A lone tryptophan, the only one in the chain, sits in a loop of Ribonuclease HII from Methanocella arvoryzae, on a surface that mixes arginines, acidic residues and small hydrophobic patches. That surface is the target for an 83-residue minibinder.

Target sequence: MAKKRTSTIMGIDEAGRGPVIGPLVVCGIIVEEKDLPAIEAMGLKDSKKLSAKKREEFAAALKNKYKYELSVLPPQEIDARFESEDNLNRLEVNCFAGLIRSAKPTIAYLDACDVNAERFGINIKKCLDFELEIVSAHEADSKYPIVSAASIIAKVHRDSLIREISEKMGEDVGSGYPADPVTISFLKNYYMKHKCLPDCARKSWKTSNAVIADCLQARLFQFE

Starting binder: MISSKELFDDLKEIFKKILDTKSPELFYESVKKYFAEKIGLKNFTDKQDDFLTDFFDYFKYGGSGIYPYDEDKLYERFKKLFR

In silico complex, binder last:
């Protein structure tokens, strides 16, 4: 009996593009086309509205049932992009292409980090040496259940890595986002004590430079 | 003829109008419409798209930058790419 080729469907999304602390995490999840209705039936839409607990439950269920792969880009690699003239988009293009190259899906649905979603898909396809269909879209995690699945896994994994950072540092680093006062206070306190930013910080972020400037100005005026 | 400064300031106003959604799609489509209407620019180069992505991320994340630049450097880059 001749073996029938099965269409494989991949969804890819990232978590942690904007934070000043921690890694960028990209997740690819792969299912056979026949399994896609089960993903749709999970009701993963509006994943941003889920509690952290429910998101973790969905991530565990997805990871237990389906093949997935993670690409983790630490702050040091993000900061090193200036040495290679890569921008963050090019780093994400490389991560997405790597996951697709490993999985060789029939079709990949991508959550685009580029303001030009079409360009994002074209640039990824240029990195590949095999035929596939690419669907690159903004807010793809709200449009395609397979991308919602990838988004949930990436977010949960990134959040767990942030918790590990807090444990290692011995204090709450916050969410890692620049708007989080806990994150800013952590960075300022660390700089005041050590005269450098921690290894978990993306030192190329403008937020990192602002923290240093604020700390230097505070020492001149001896604020308590 | 509209100045580079006015174009850049209008770009910031476009971002402010979509701030609650923070949708890159709404931002990009609004910018394309604006530049087509104001200066007849219908298609962007790769470097122009890179700039618009960096601009979007810069303001979306409270001035955190993919590159180590402030708003003045962002404006200088804008002048080179959109003239």
């Amino acid at each position: 009996m001749a073996k029938k080729r099965t269409s494989t469907i991949m969804g890819i999304d990232e978590a942690g593009r904007g934070p000043v602390i921690g890694p960028l995490v990209v997740c690819g999840i792969i299912v056979e086309e026949k399994d896609l209705p089960a993903i749709e039936a999970m009701g993963l839409k509006d994943s941003k509205k889920l509690s952290a607990k429910k998101r973790e439950e969905f991530a565990a269920a997805l990871k237990n049932k389906y093949k997935y792969e993670l690409s983790v880009l630490p702050p040091q690699e993000i900061d090193a992009r200036f040495e290679s003239e890569d921008n963050l988009n090019r780093l994400e293009v490389n991560c997405f292409a790597g996951l697709i190259r490993s999985a060789k899906p029939t079709i990949a649905y991508l959550d685009a980090c580029d303001v030009n979603a079409e360009r994002f898909g074209i640039n990824i396809k240029k990195c590949l040496d095999f035929e596939l269909e690419i669907v690159s879209a903004h807010e793809a995690d709200s449009k395609y259940p397979i991308v919602s699945a990838a988004s949930i896994i990436a977010k949960v994994h990134r959040d767990s890595l942030i918790r590990e950072i807090s444990e290692k540092m011995g204090e709450d680093v916050g969410s890692g986002y620049p708007a989080d006062p806990v994150t800013i206070s952590f960075l300022k306190n660390y700089y005041m004590k050590h005269k450098c930013l921690p290894d978990c910080a993306r030192k190329s972020w403008k937020t990192s430079n602002a923290v240093i400037a604020d700390c230097l100005q505070a020492r001149l005026f001896q604020f308590e | 003829m509209i100045s580079s400064k006015e174009l850049f300031d209008d770009l910031k106003e476009i971002f402010k109008k979509i701030l609650d959604t923070k949708s890159p799609e709404l931002f990009y489509e609004s910018v394309k419409k604006y530049f087509a209407e104001k200066i007849g620019l219908k298609n962007f180069t790769d470097k122009q798209d890179d700039f618009l992505t960096d601009f979007f991320d810069y303001f979306k994340y409270g001035g955190s930058g993919i590159y180590p630049y402030d708003e003045d450097k962002l404006y200088e880059r804008f002048k080179k790419l959109f003239r």

All structures here are computer models, and every effect on binding is predicted from them rather than measured.

At the start, the binder's helices 2 and 3 gather around target Val115, while aspartates on helix 3 pair with target Arg119 and Arg17. The binder loop that follows rests on target Phe82 and Asn87. Each round edits the current lead, the best design so far.

Problem: Round 1 makes the edit D57W in helix 3. What comes of trading a small acid for a large aromatic ring?

Solution: The calculation favors it, and it becomes the current lead. Binder Asp57 forms a salt bridge with target Arg17. Trp57 instead lies against Arg17 and target Cys113, and hydrogen-bonds to the Cys113 backbone. Covering this surface while keeping a polar anchor appears to be worth more than the charge pair.

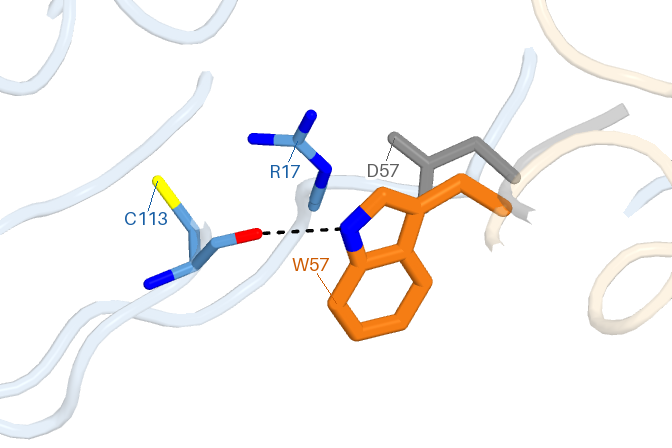
D57W beside target Arg17 and Cys113, with the old side chain gray, the new one orange and target residues blue. The close-ups each come from a single predicted structure, whose polar contacts are dashed; only those that persist from model to model count as bonds in the text.

Problem: Round 2 changes neighbors in helix 2, P24M and E25S. How does the pair fare?

Solution: It brings a predicted gain, and both edits are kept. Binder Pro24 touches target Val115 and His138; the longer Met24 also reaches Cys113 and Asp114, and its backbone hydrogen-bonds to Glu139. Binder Ser25 stays against target His138, as Glu25 does, and adds hydrogen bonds to His138 and Glu139.

Binder Phe27 and Leu52 now meet target Val115 in place of Phe56, although binder Tyr28 loses a hydrogen bond and Asp49 a salt bridge. Fuller packing may help, as may removing an acid near target Glu139, but neither edit is tested alone.

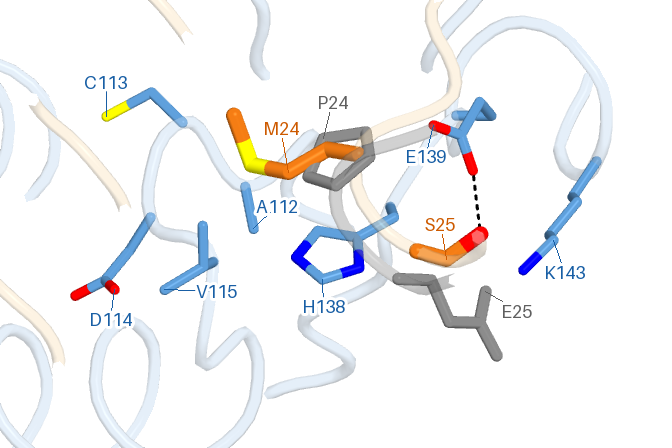
P24M and E25S with target residues including Cys113, Val115, His138 and Glu139.

Problem: Round 3 combines L26E in helix 2 with I66E in the loop. What happens when glutamates replace these hydrophobic residues?

Solution: The variant outperforms the current lead in silico and takes its place. Neither old side chain has a steady target contact at this stage, and binder Glu26 finds none. Glu66, however, forms a salt bridge with target Arg17, leans on Leu88 and Trp205, and hydrogen-bonds through its backbone to Arg81. The backbones of binder Ser64 and Gly65 also bond to target Thr207 and Lys206, respectively. A better anchored loop is the likely explanation, though Glu26 may contribute.

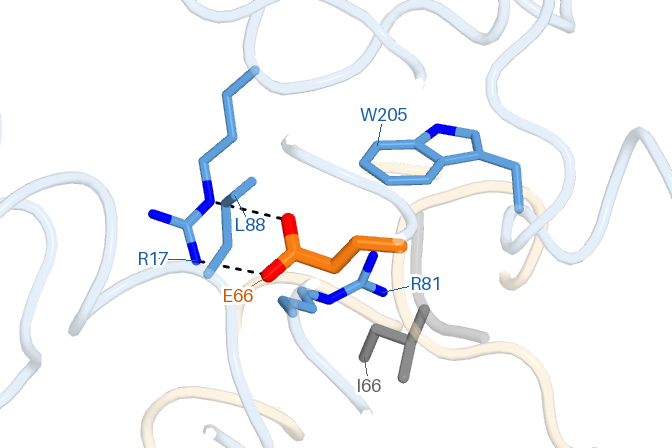
I66E among target Arg17, Arg81, Leu88 and Trp205.

Problem: Round 4 tries S64V in the loop. Does a branched, nonpolar side chain make a difference?

Solution: The prediction is about the same, so the current lead stays. Like serine, binder Val64 touches target Pro178 and bonds to Thr207 through its backbone. An added backbone-to-backbone hydrogen bond with Thr207 brings no clear benefit.

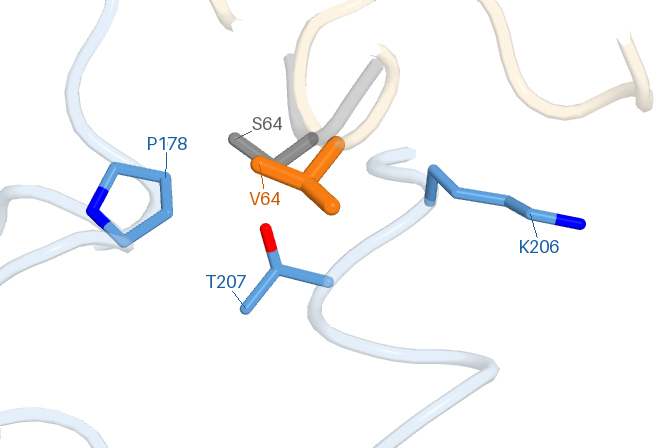
S64V near target Pro178, Lys206 and Thr207.

Problem: Round 5 makes M24T in helix 2. How does threonine compare with methionine?

Solution: It is a predicted loss, and Met24 remains. Binder Thr24 still meets target Val115 and His138 but falls short of Cys113 and Asp114, and binder Leu52 leaves Val115. Binder Tyr28 regains its hydrogen bond to target Asn116, which does not compensate. Methionine's reach seems to matter.

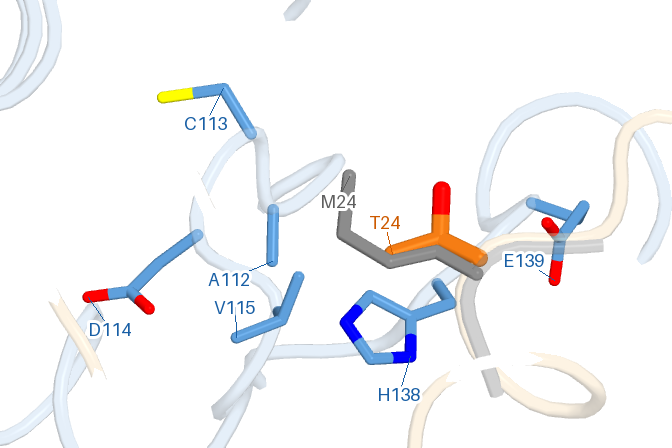
M24T beside target Ala112 through Val115, His138 and Glu139.

Problem: Round 6 enlarges an aromatic residue of helix 3 with Y61W. What follows?

Solution: The calculation is indifferent, and the edit is set aside. Binder Tyr61 rests on target Gly18 and hydrogen-bonds to its backbone. Trp61 gives up that bond but reaches target Tyr177, while binder Asp49 slips off target Arg119. The changes may roughly cancel.

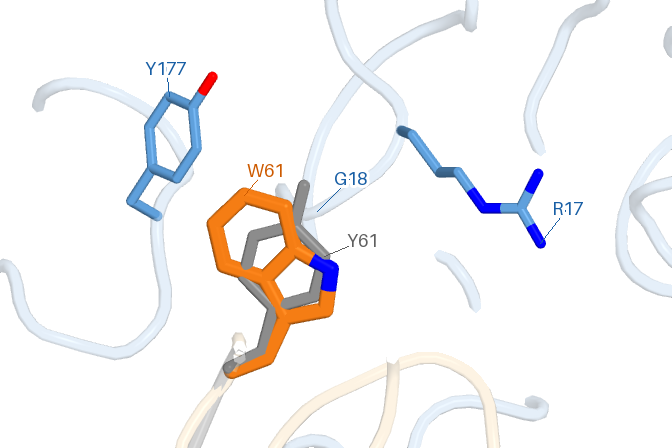
Y61W with target Arg17, Gly18 and Tyr177.

Problem: Round 7 pairs W57Y in helix 3 with G65D in the loop. What do a smaller ring and an added acid do?

Solution: The pair is disfavored by the calculation and dropped. Binder Tyr57 stays on target Arg17 but loses both the packing and the hydrogen bond at Cys113. Binder Asp65 keeps glycine's backbone bond to target Lys206 and adds contacts with Pro178, Trp205 and Thr207, while binder Ser64 lets go of Pro178 and Thr207. The loop largely swaps contacts, which makes the loss at Cys113 a plausible cause, though not an isolated one.

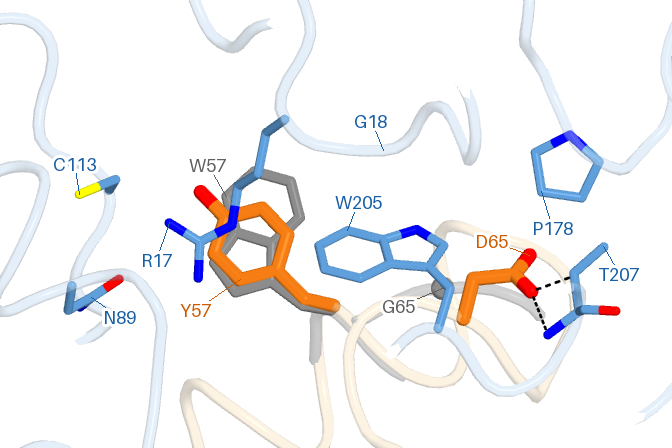
W57Y and G65D with target residues including Arg17, Cys113, Pro178, Trp205 and Thr207.

Problem: Round 8 removes a loop side chain with S64G. How does the design respond?

Solution: It comes out level in silico, and serine is retained. Binder Gly64 loses the contact with target Pro178 but still bonds to Thr207 through its backbone. Since serine, valine and glycine fare alike, this position probably works mainly through its main chain.

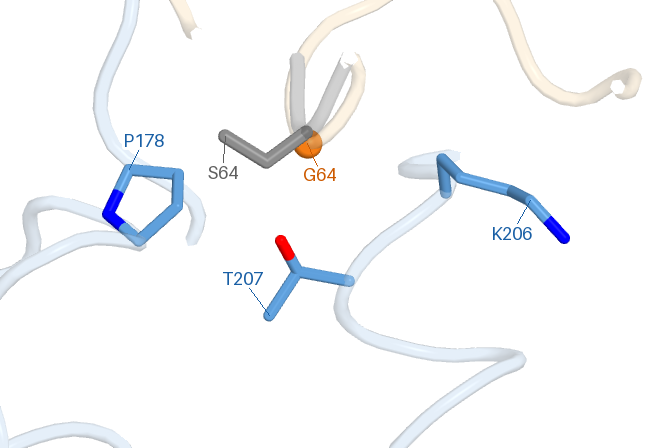
S64G near target Pro178, Lys206 and Thr207.

Problem: Round 9 puts D49L and Y61N into helix 3. What is their combined effect?

Solution: There is little predicted change, and neither is adopted. Binder Leu49 lies against target Asn116 and Arg119 but lacks aspartate's hydrogen bond to Asn116, which bonds to binder Tyr28 instead. Binder Asn61 loses tyrosine's hold on target Gly18 and finds no steady partner. Both positions look tolerant, unless opposing effects hide each other.

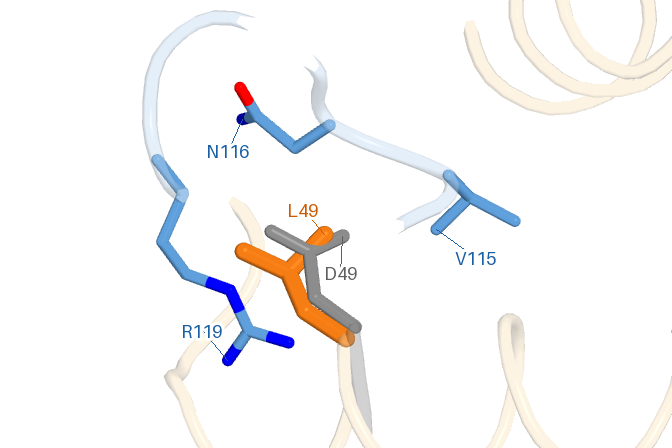
D49L beside target Val115, Asn116 and Arg119.

Problem: Round 10 introduces M24W in helix 2 and D54L in helix 3. Where does extra hydrophobic bulk take the design?

Solution: The result is a large predicted loss, and the current lead stands. In that lead, binder Met24 fits against target Cys113 through Val115 and His138, while binder Asp54 has no steady contact. The variant cannot be placed reliably on the target, so it offers no new contacts to interpret. Tryptophan may be too bulky for methionine's place, but D54L could also be responsible.

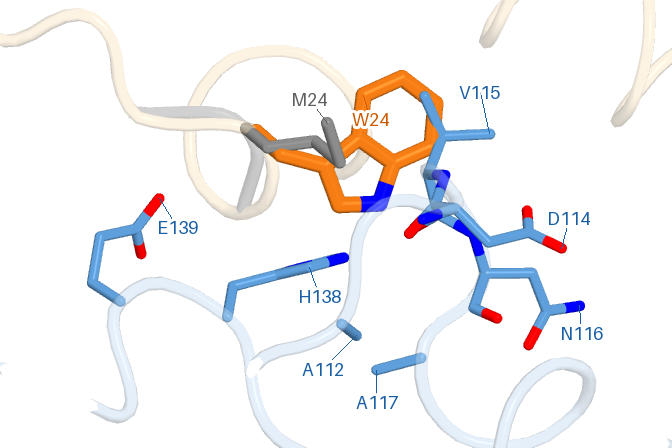
M24W, laid onto the earlier design's pose, near target Asp114, Val115, His138 and Glu139.

Problem: Round 11 reverses a charge in helix 3 with D46K. Does the sign matter?

Solution: The edit underperforms in silico and is discarded. Binder Asp46 holds target Arg119 through a backbone hydrogen bond and a salt bridge, whereas Lys46 keeps only the backbone bond. With no other edit involved, this is good evidence that a negative charge suits the position.

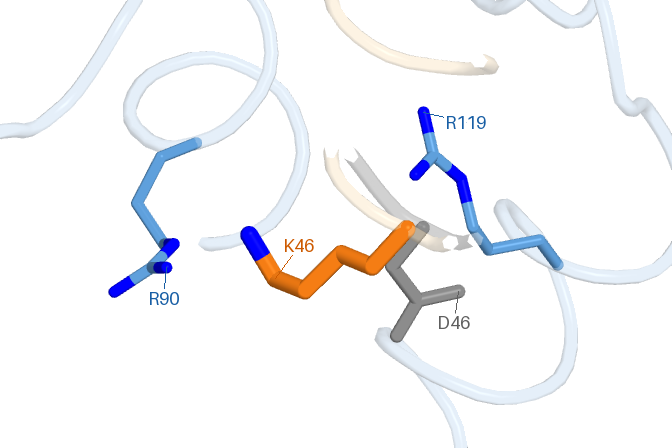
D46K with target Arg90 and Arg119.

Problem: Round 12 joins S25H in helix 2 to P68K in the loop. How do they compare with the current lead?

Solution: The calculation finds them about even, so nothing is carried forward. Binder His25 still touches target His138 but loses serine's hydrogen bonds, and binder Ser23 picks up target Glu139. Binder Lys68 meets target Ser204, where proline meets Phe82. The replacement contacts may offset those lost.

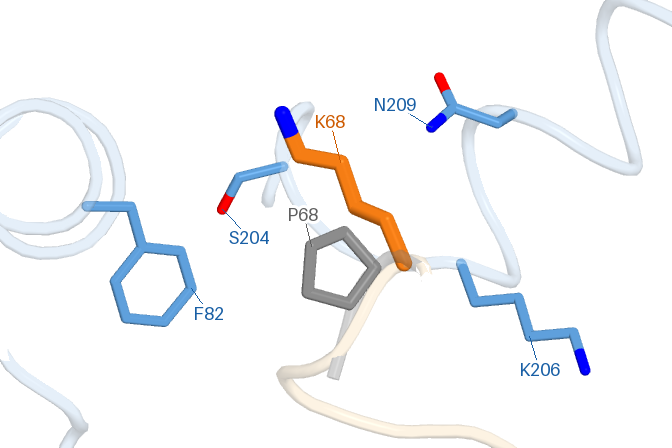
P68K among target Phe82, Ser204, Lys206 and Asn209.

Problem: Round 13 makes Y28W in helix 2 and E66R in the loop. What do a larger ring and a charge reversal bring?

Solution: They bring a predicted loss, and both are left behind. Binder Trp28 keeps tyrosine's contacts with target Val115 and Asn116, adding His138 and a hydrogen bond to the Val115 backbone. Binder Arg66 touches target Phe82 and Trp205 and bonds to the Asp86 backbone, but the salt bridge to Arg17 is gone, as is the bond from binder Ser64 to target Thr207. Disturbed loop anchoring may outweigh the new contacts, although the edits cannot be separated.

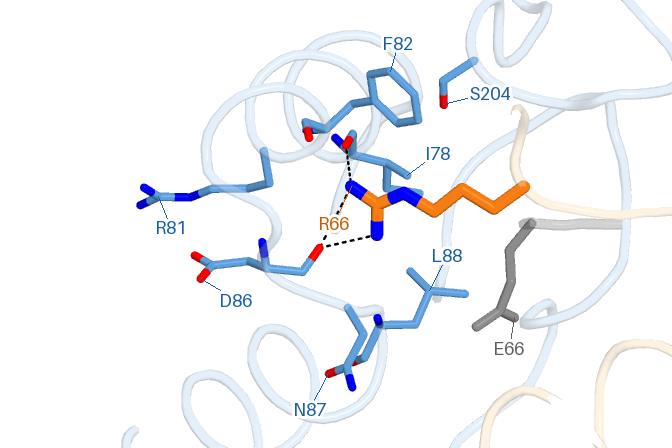
E66R with target residues including Arg81, Phe82, Asp86 and Leu88.

Problem: Round 14 places small polar residues in helix 3 and the loop, W57N and E66S. What is the result?

Solution: The calculation disfavors the variant, and the current lead holds. Binder Asn57 only grazes target Arg17 and Cys113, which tryptophan covers. Binder Ser66 keeps contact with target Arg81, Leu88 and Trp205 but cannot form glutamate's salt bridge. Both edits withdraw from Arg17, a likely reason for the loss.

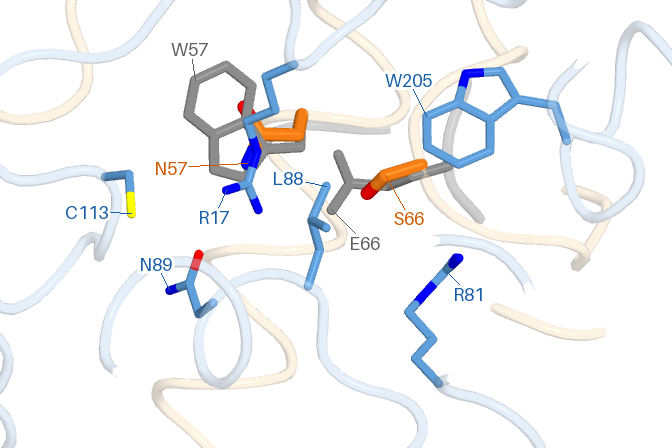
W57N and E66S with target residues including Arg17, Arg81, Cys113 and Trp205.

Problem: Round 15 removes an acid from helix 3 with D50H and adds one to the loop with Y69E. How does that exchange fare?

Solution: It underperforms by a wide margin in silico and is not kept. Binder His50 bonds to target Asn87 in place of aspartate's salt bridge with Arg119, and binder Asp46 loses its backbone bond to that arginine. Binder Tyr69 only brushes target Lys206, and Glu69 has no steady contact. A loosened hold on Arg119 is the most visible explanation, but Y69E may carry a cost that the contacts do not show.

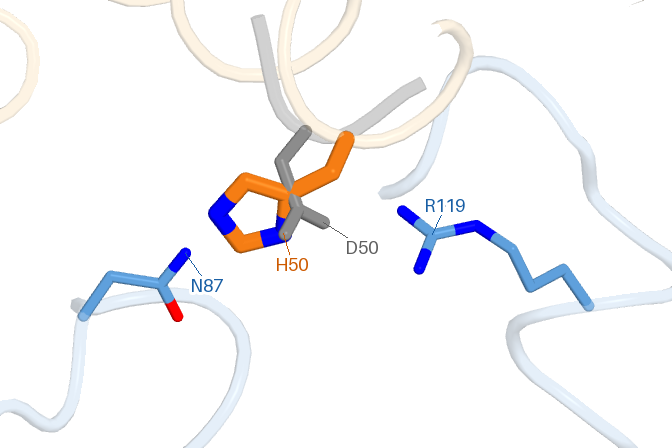
D50H with target Asn87 and Arg119.

Problem: Round 16 makes D49E and W57D in helix 3. What happens with a longer acid at one position and the original aspartate at the other?

Solution: The pair is strongly disfavored by the calculation, leaving the current lead unchanged. Binder Glu49 keeps the hydrogen bond to target Asn116 and gains a salt bridge with Arg119. Binder Asp57 pairs with target Arg17 but gives up tryptophan's packing and its bond to Cys113. The binder shifts, and its Met24 and Ser25 lose their hydrogen bonds to the target. In line with round 1, salt bridges seem a poor substitute for Trp57, though D49E is not tested alone.

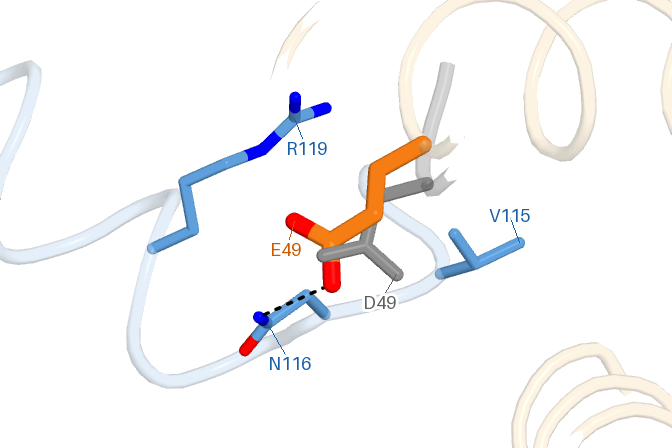
D49E beside target Val115, Asn116 and Arg119.

The best design overall is the one from round 3. It carries P24M, E25S, L26E, D57W and I66E, far outperforms the start in silico, and has a confidently modelled interface.

Final binder: MISSKELFDDLKEIFKKILDTKSMSEFYESVKKYFAEKIGLKNFTDKQDDFLTDFFWYFKYGGSGEYPYDEDKLYERFKKLFR

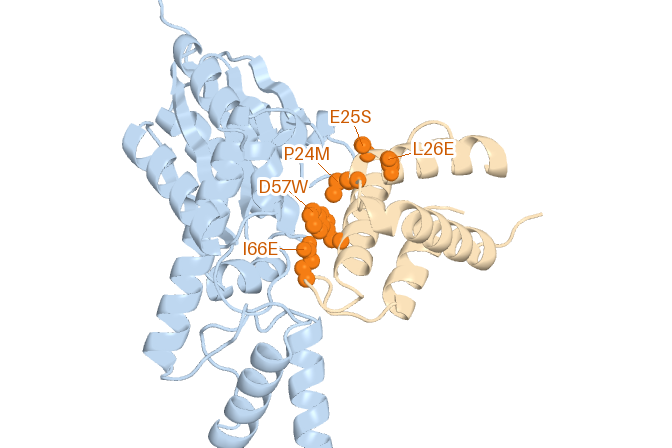
The whole final complex, with the target pale blue, the binder pale orange and side chains that differ from the start as orange spheres.

The predictions favor a binder that surrounds target Val115 with packing from Met24, Phe27, Tyr28, Leu52 and Thr53, with a long, flexible side chain at position 24. At binder position 57 they favor tryptophan, which covers target Arg17 and bonds to the Cys113 backbone. They also favor acids facing the target's arginines: binder Asp46 and Asp50 at Arg119, and Glu66 at Arg17. The evidence is most direct for positions 24, 46 and 57, while that for 50 and 66 comes from paired edits.

Binder position 64 seems to need mainly its backbone, and positions 25, 49, 61 and 68 show some tolerance. The changes to avoid, on these predictions, are shrinking Trp57, shortening Met24 or perhaps making it much bulkier, and removing the negative charges at binder positions 46, 50 and 66.